The target is an ATP-dependent DNA helicase RecG C-terminal domain-containing protein.

Target sequence (residues unprefixed): MAKVYTEEVDIERVKVDIKSGEVDIESTKVDIRNKLLSFSDTISEKTINHTVEIFSKCGKENCFGRTIVEEITGLKPSRASKLIKLLVDSEVIVPVTGHGKGKYRFQ

Starting antibody Fv (heavy H:, light L:, each numbered sequentially): VH: QITLKESGPTLVKPTQTLTLTCTVSGFSLERNHVNWIRQPPGKALEWLGVIRRNGYVRYNAAFMSRLTITKDNSKNQVVLTMNNMDPVDTATYYCARFFVTDFVTIIDYWGQGTLVTVSS VL: DIQMTQSPSSLSASVGDRVTITCKASQDVSFSLAWYQQKPGKAPKLLIYDADTRFTGVPDRFSGSGYGTDFTFTISSLQPEDIATYFCQQDYVPPYTFGQGTKLEIK

All structures and outcomes here come from computational prediction, not measurement.

## Mutant 1

H:V100 contacts F39, S40 and T42, H:T105 contacts K85, L:F31 lies against S78, S81 and K82, and L:Y92 meets Y104. What follows from V to P at position H:100, T to S at H:105, F to I at L:31 and Y to L at L:92?

Prediction: The mutant ranks far better and is carried forward. The proline's backbone hydrogen-bonds to S40, the serine reaches D89, the isoleucine keeps S81 and K82, and the leucine meets V88. Smaller side chains may fit more snugly, though no single change can be credited.

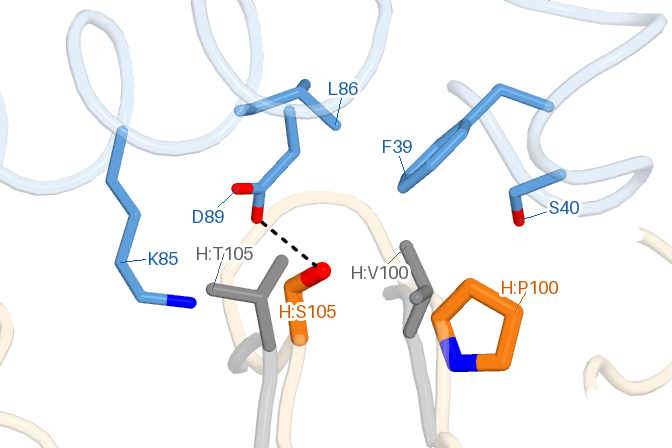
V to P at H:100 and T to S at H:105 near F39, S40, K85 and D89, with old side chains gray, new ones orange and target residues blue. Each close-up shows one of several predicted models, with close polar atoms joined by dashes; the description keeps to bonds found in a majority of the models.

## Mutant 2

H:D102 contacts I43, S44 and T47, L:I31 touches S81 and K82, L:D91 pairs with K85, and L:L92 touches V88. What about D to S at position H:102, I to M at L:31, D to E at L:91 and L to F at L:92?

Prediction: It comes out behind. The phenylalanine reaches I84, K85 and Y104, but losing I43, V88 and the K85 salt bridge probably costs more.

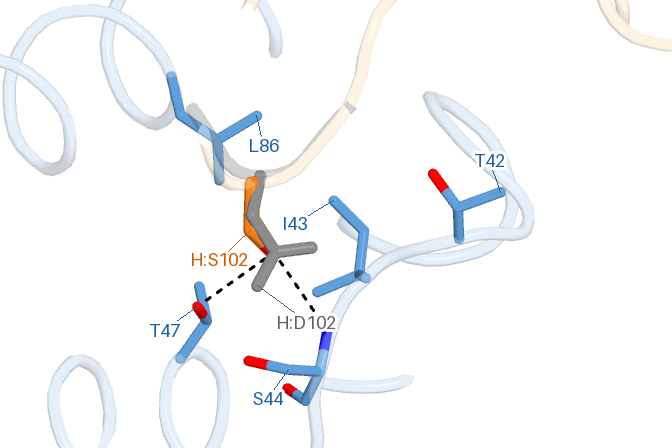
D to S at H:102 near I43, S44 and T47.

## Mutant 3

H:T101 grazes S40, T42, I43 and L86, while L:D91 pairs with K85. How do T to S at position H:101 and D to R at L:91 fare?

Prediction: They rank better and are kept. The serine's contacts are unchanged, the arginine brushes D89, and L:D50 takes over the K85 salt bridge. A positive charge near acidic D89 may help.

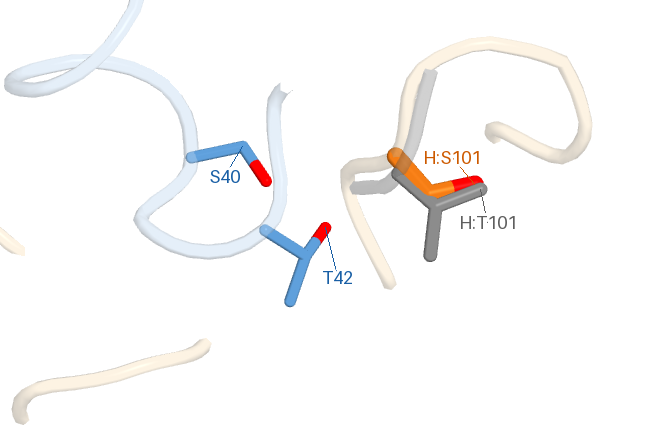
T to S at H:101 near S40 and T42.

## Mutant 4

H:P100 rests on F39 and S40, and H:F103 on R79. What happens with P to V at position H:100 and F to G at H:103?

Prediction: The pair ranks worse. Valine preserves the proline's contacts, so the likelier cause is glycine, which has no side chain to lay against R79.

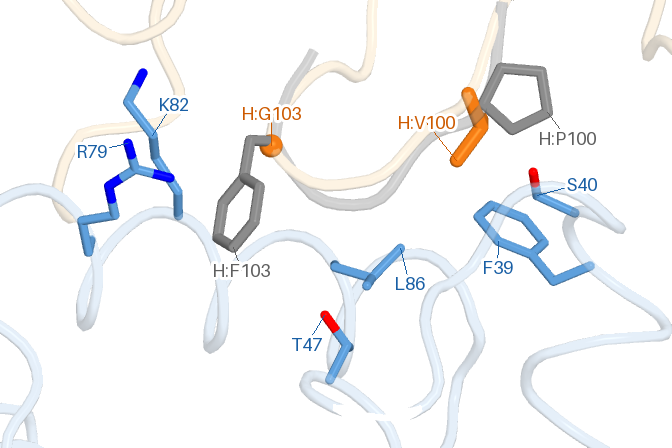
P to V at H:100 and F to G at H:103 near F39, S40 and R79.

## Mutant 5

H:F103 touches R79, L:I31 touches S81 and K82, and L:D52 has no lasting contact. What about F to G at position H:103, I to L at L:31 and D to S at L:52?

Prediction: This falls behind the best design so far. Leucine keeps both neighbors, but the R79 packing and the salt bridge from L:D50 to K82 disappear, plausibly explaining the drop.

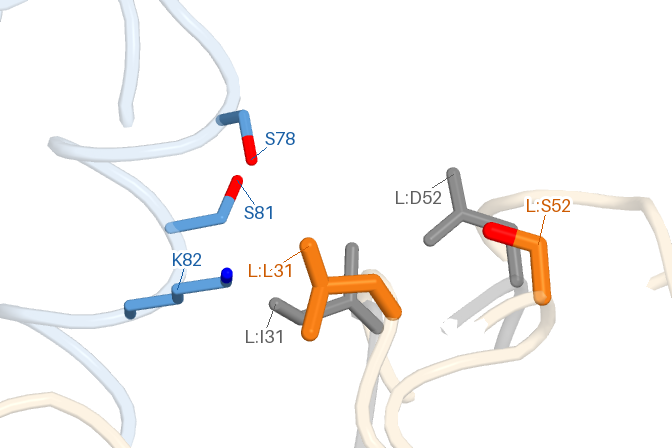
I to L at L:31 and D to S at L:52, with S81 and K82.

## Mutant 6

H:R31 pairs with D41, H:Y56 hydrogen-bonds to E91, H:F98 touches F39, and H:F103 touches R79. What comes of R to K at position H:31, Y to K at H:56, and F to G at both H:98 and H:103?

Prediction: The mutant ranks far worse. Both lysines form salt bridges, but the glycines give up F39 and R79, suggesting that aromatic packing matters.

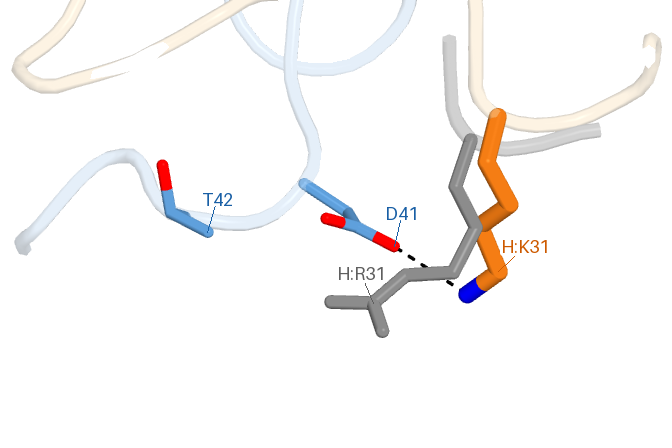
R to K at H:31 near D41 and T42.

## Mutant 7

H:R31 pairs with D41, H:R52 contacts F39, D89 and E91, and H:P100 covers F39 and S40. How do R to K at positions H:31 and H:52 and P to V at H:100 compare?

Prediction: They come out behind. The salt bridges survive, but H:K52 misses the D89 backbone and H:Y56 leaves E91. Lysine may preserve arginine's charge without its wider hydrogen bonding.

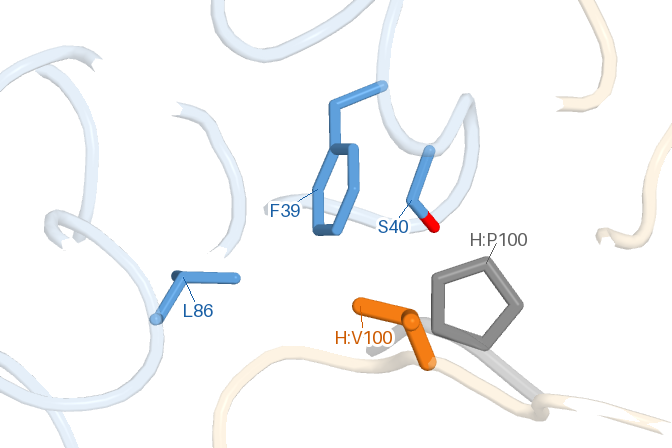
P to V at H:100 near F39 and S40.

## Mutant 8

H:F98 touches F39, H:F103 touches R79, and L:I31 touches S81 and K82. What follows from F to L at position H:98, F to R at H:103 and I to F at L:31?

Prediction: The ranking is far worse. Leucine loses F39 and arginine brings a positive charge beside positive R79, both probably unfavorable.

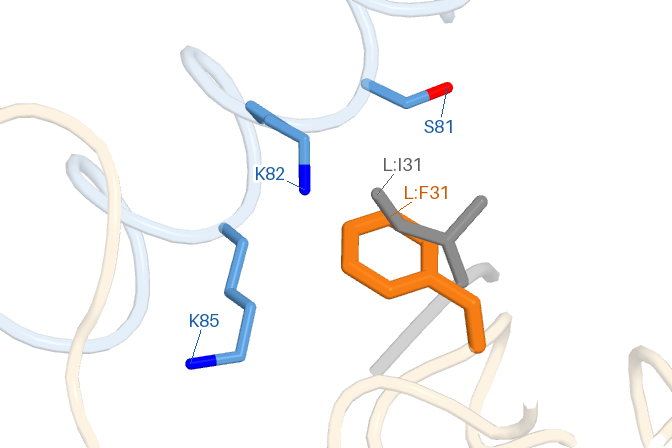
I to F at L:31 near S81 and K82.

## Mutant 9

H:R31 pairs with D41, H:H33 and H:P100 hydrogen-bond to F39 and S40 respectively, and H:S101 skims the same stretch. What about R to N at position H:31, H to W at H:33, P to H at H:100 and S to V at H:101?

Prediction: This one lands far behind. The new rings touch F39 and H:R53 takes over the D41 salt bridge, but both hydrogen bonds vanish, a likely cost.

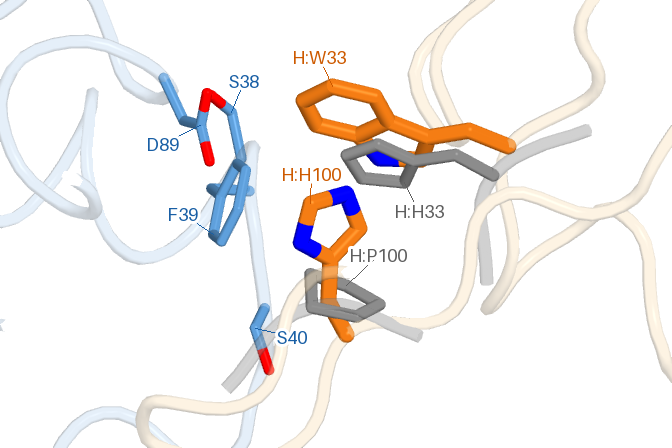
P to H at H:100 and H to W at H:33 near F39 and S40.

## Mutant 10

H:N32 has no lasting contact, and L:S30 only brushes S81 and Y104. What happens with N to D at position H:32 and S to Q at L:30?

Prediction: The mutant comes out about level and is not kept. The longer glutamine hydrogen-bonds to S81, a gain perhaps offset by H:R31 packing less against D41.

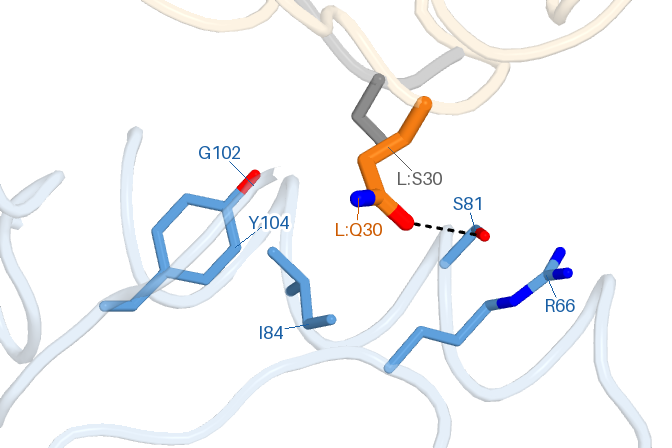
S to Q at L:30 near S81 and Y104.

## Mutant 11

H:R52 and H:R58 pair with E91, H:R53 hydrogen-bonds to the L37 and S38 backbone, and L:D50 pairs with K82 and K85. How do R to Q at position H:52, R to T at H:53, R to I at H:58 and D to Y at L:50 fare?

Prediction: They rank far worse. All these salt bridges go, and threonine holds only S38. Tyrosine lies against both lysines, but packing seemingly cannot replace the lost charge pairing.

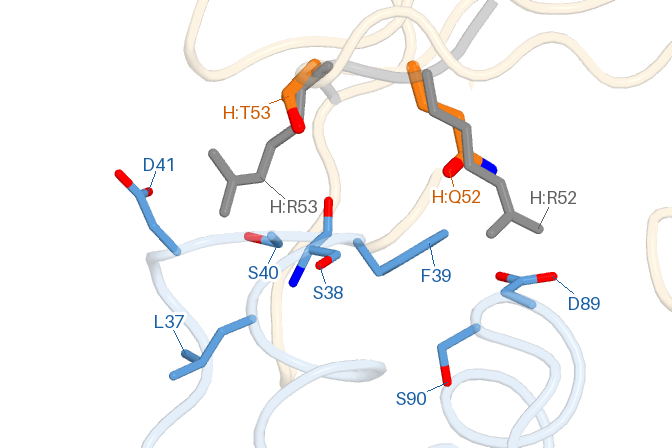
R to T at H:53 and R to Q at H:52 near L37, S38, F39 and D89.

## Mutant 12

H:Y56 contacts E91, H:F98 touches F39, and H:S101 grazes S40 and T42. What comes of Y to R at position H:56, F to R at H:98 and S to T at H:101?

Prediction: It finishes far behind. The arginines form salt bridges with E91 and D89, but losing the ring against F39 may outweigh them.

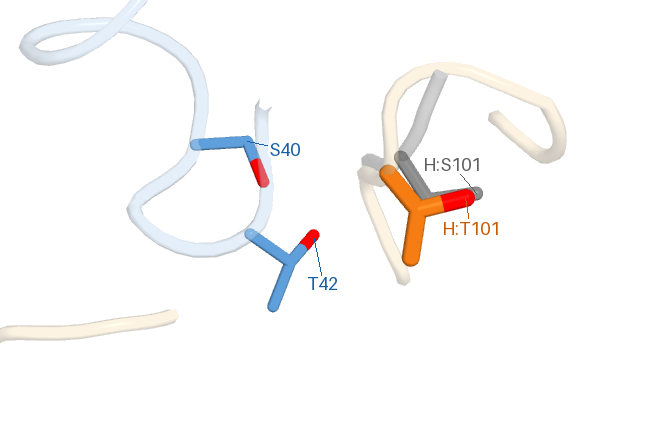
S to T at H:101 near S40 and T42.

## Mutant 13

H:R53 holds the L37 and S38 backbone, and L:V93 rests on P95. What about R to Y at position H:53 and V to E at L:93?

Prediction: The pair ranks far worse. Tyrosine keeps the L37 hydrogen bond but loses S38, and glutamate puts a charge against nonpolar P95. Either could be responsible.

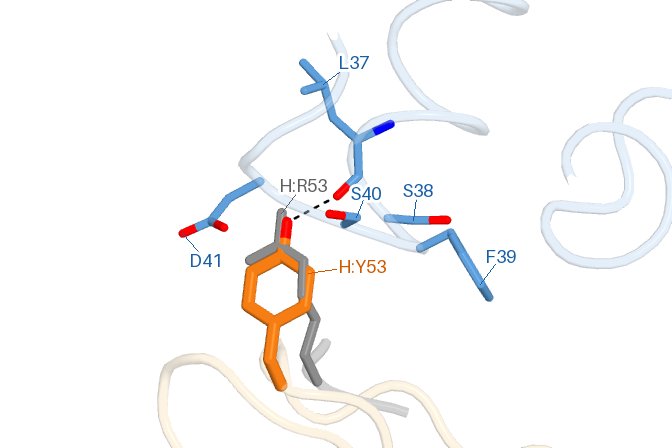
R to Y at H:53 near L37, S38 and F39.

## Mutant 14

L:Q27 has no lasting contact, and L:I31 touches S81 and K82. What follows from Q to F at position L:27 and I to Y at L:31?

Prediction: The mutant comes out far behind. Phenylalanine grazes V96 and tyrosine loses K82. A ring may fit poorly at L:31, though the contacts hardly explain so large a drop.

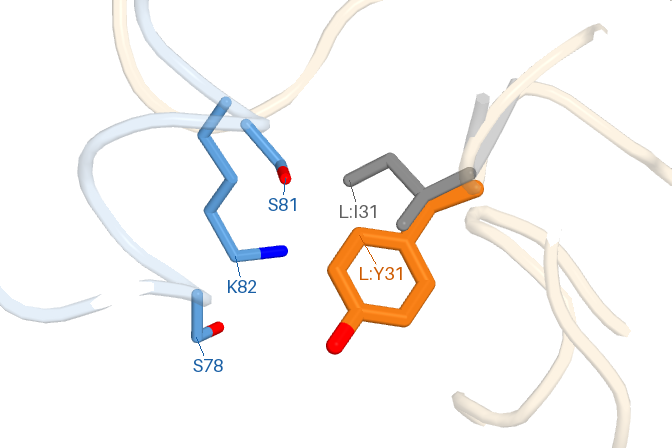
I to Y at L:31 near S81 and K82.

## Mutant 15

H:I106 and L:L33 make no stable contact, while L:S30 brushes S81 and Y104. How do I to R at position H:106, S to Q at L:30 and L to V at L:33 compare?

Prediction: They come out ahead and are carried forward. Glutamine hydrogen-bonds to S81 and Y104 and lies against I84. Mutant 10 had it without a gain, so the accompanying changes may matter indirectly.

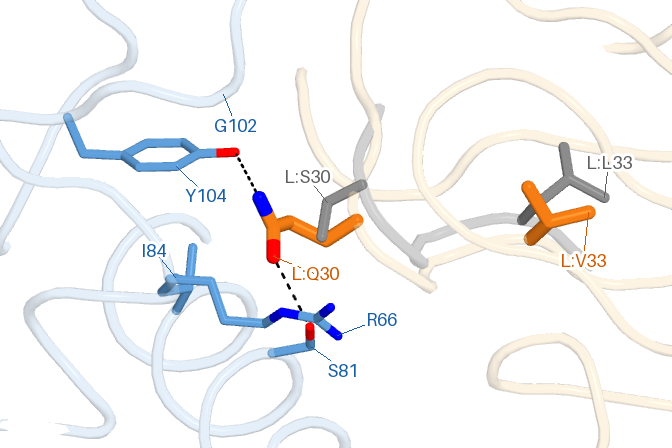
S to Q at L:30 and L to V at L:33, with S81, I84 and Y104.

## Mutant 16

H:R52 contacts D89 and E91, H:F98 touches F39, H:F103 touches R79 and K82, and H:S105 hydrogen-bonds to K85. What happens with R to N at position H:52, F to Y at both H:98 and H:103, and S to F at H:105?

Prediction: The ranking hardly moves, and the changes are not kept. H:Y98 retains F39 and hydrogen-bonds to D89, while H:F105 covers K82, K85 and L86, possibly balancing the lost salt bridges.

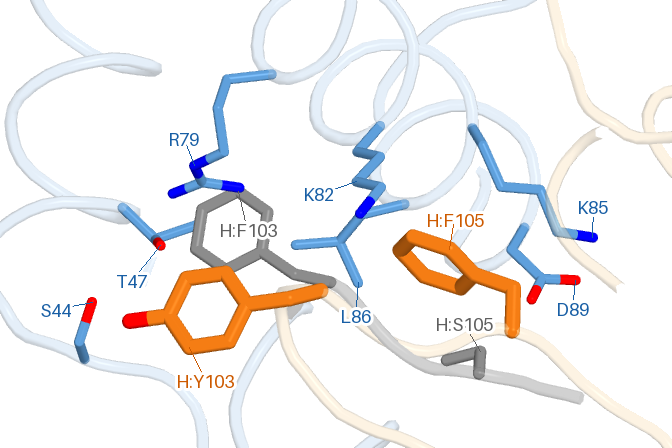
F to Y at H:103 and S to F at H:105 near R79, K82, K85 and L86.

## What the predictions favor

Mutant 15 is the best overall, ranking far better than the start: VH: QITLKESGPTLVKPTQTLTLTCTVSGFSLERNHVNWIRQPPGKALEWLGVIRRNGYVRYNAAFMSRLTITKDNSKNQVVLTMNNMDPVDTATYYCARFFPSDFVSRIDYWGQGTLVTVSS VL: DIQMTQSPSSLSASVGDRVTITCKASQDVQISVAWYQQKPGKAPKLLIYDADTRFTGVPDRFSGSGYGTDFTFTISSLQPEDIATYFCQQRLVPPYTFGQGTKLEIK

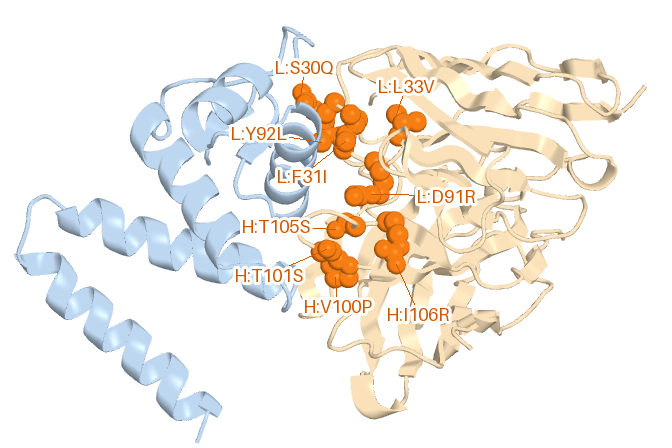
The final complex, with the target pale blue, the binder pale orange and side chains that differ from the start as orange spheres.

Because every mutant combines changes, preferences at single positions are inferences. Along the target's L37 to T47 stretch, the predictions favor an aromatic ring at H:98 against F39, proline at H:100, hydrogen bonds from H:H33, H:R53 and H:D102, and H:R31 opposite D41.

Elsewhere they favor complementary charges: H:R52 and H:R58 at E91, L:R91 at D89 and L:D50 at K85, although H:R52 appears replaceable alongside other changes. Packing comes from a ring at H:103 against R79 and from aliphatic side chains at L:31, L:92 and L:93, while glutamine at L:30 reaches S81 and Y104.

They disfavor removing the rings at H:98 or H:103, placing a ring at L:31, giving up hydrogen bonds to the backbone around S38 and F39, and stripping several salt bridges at once.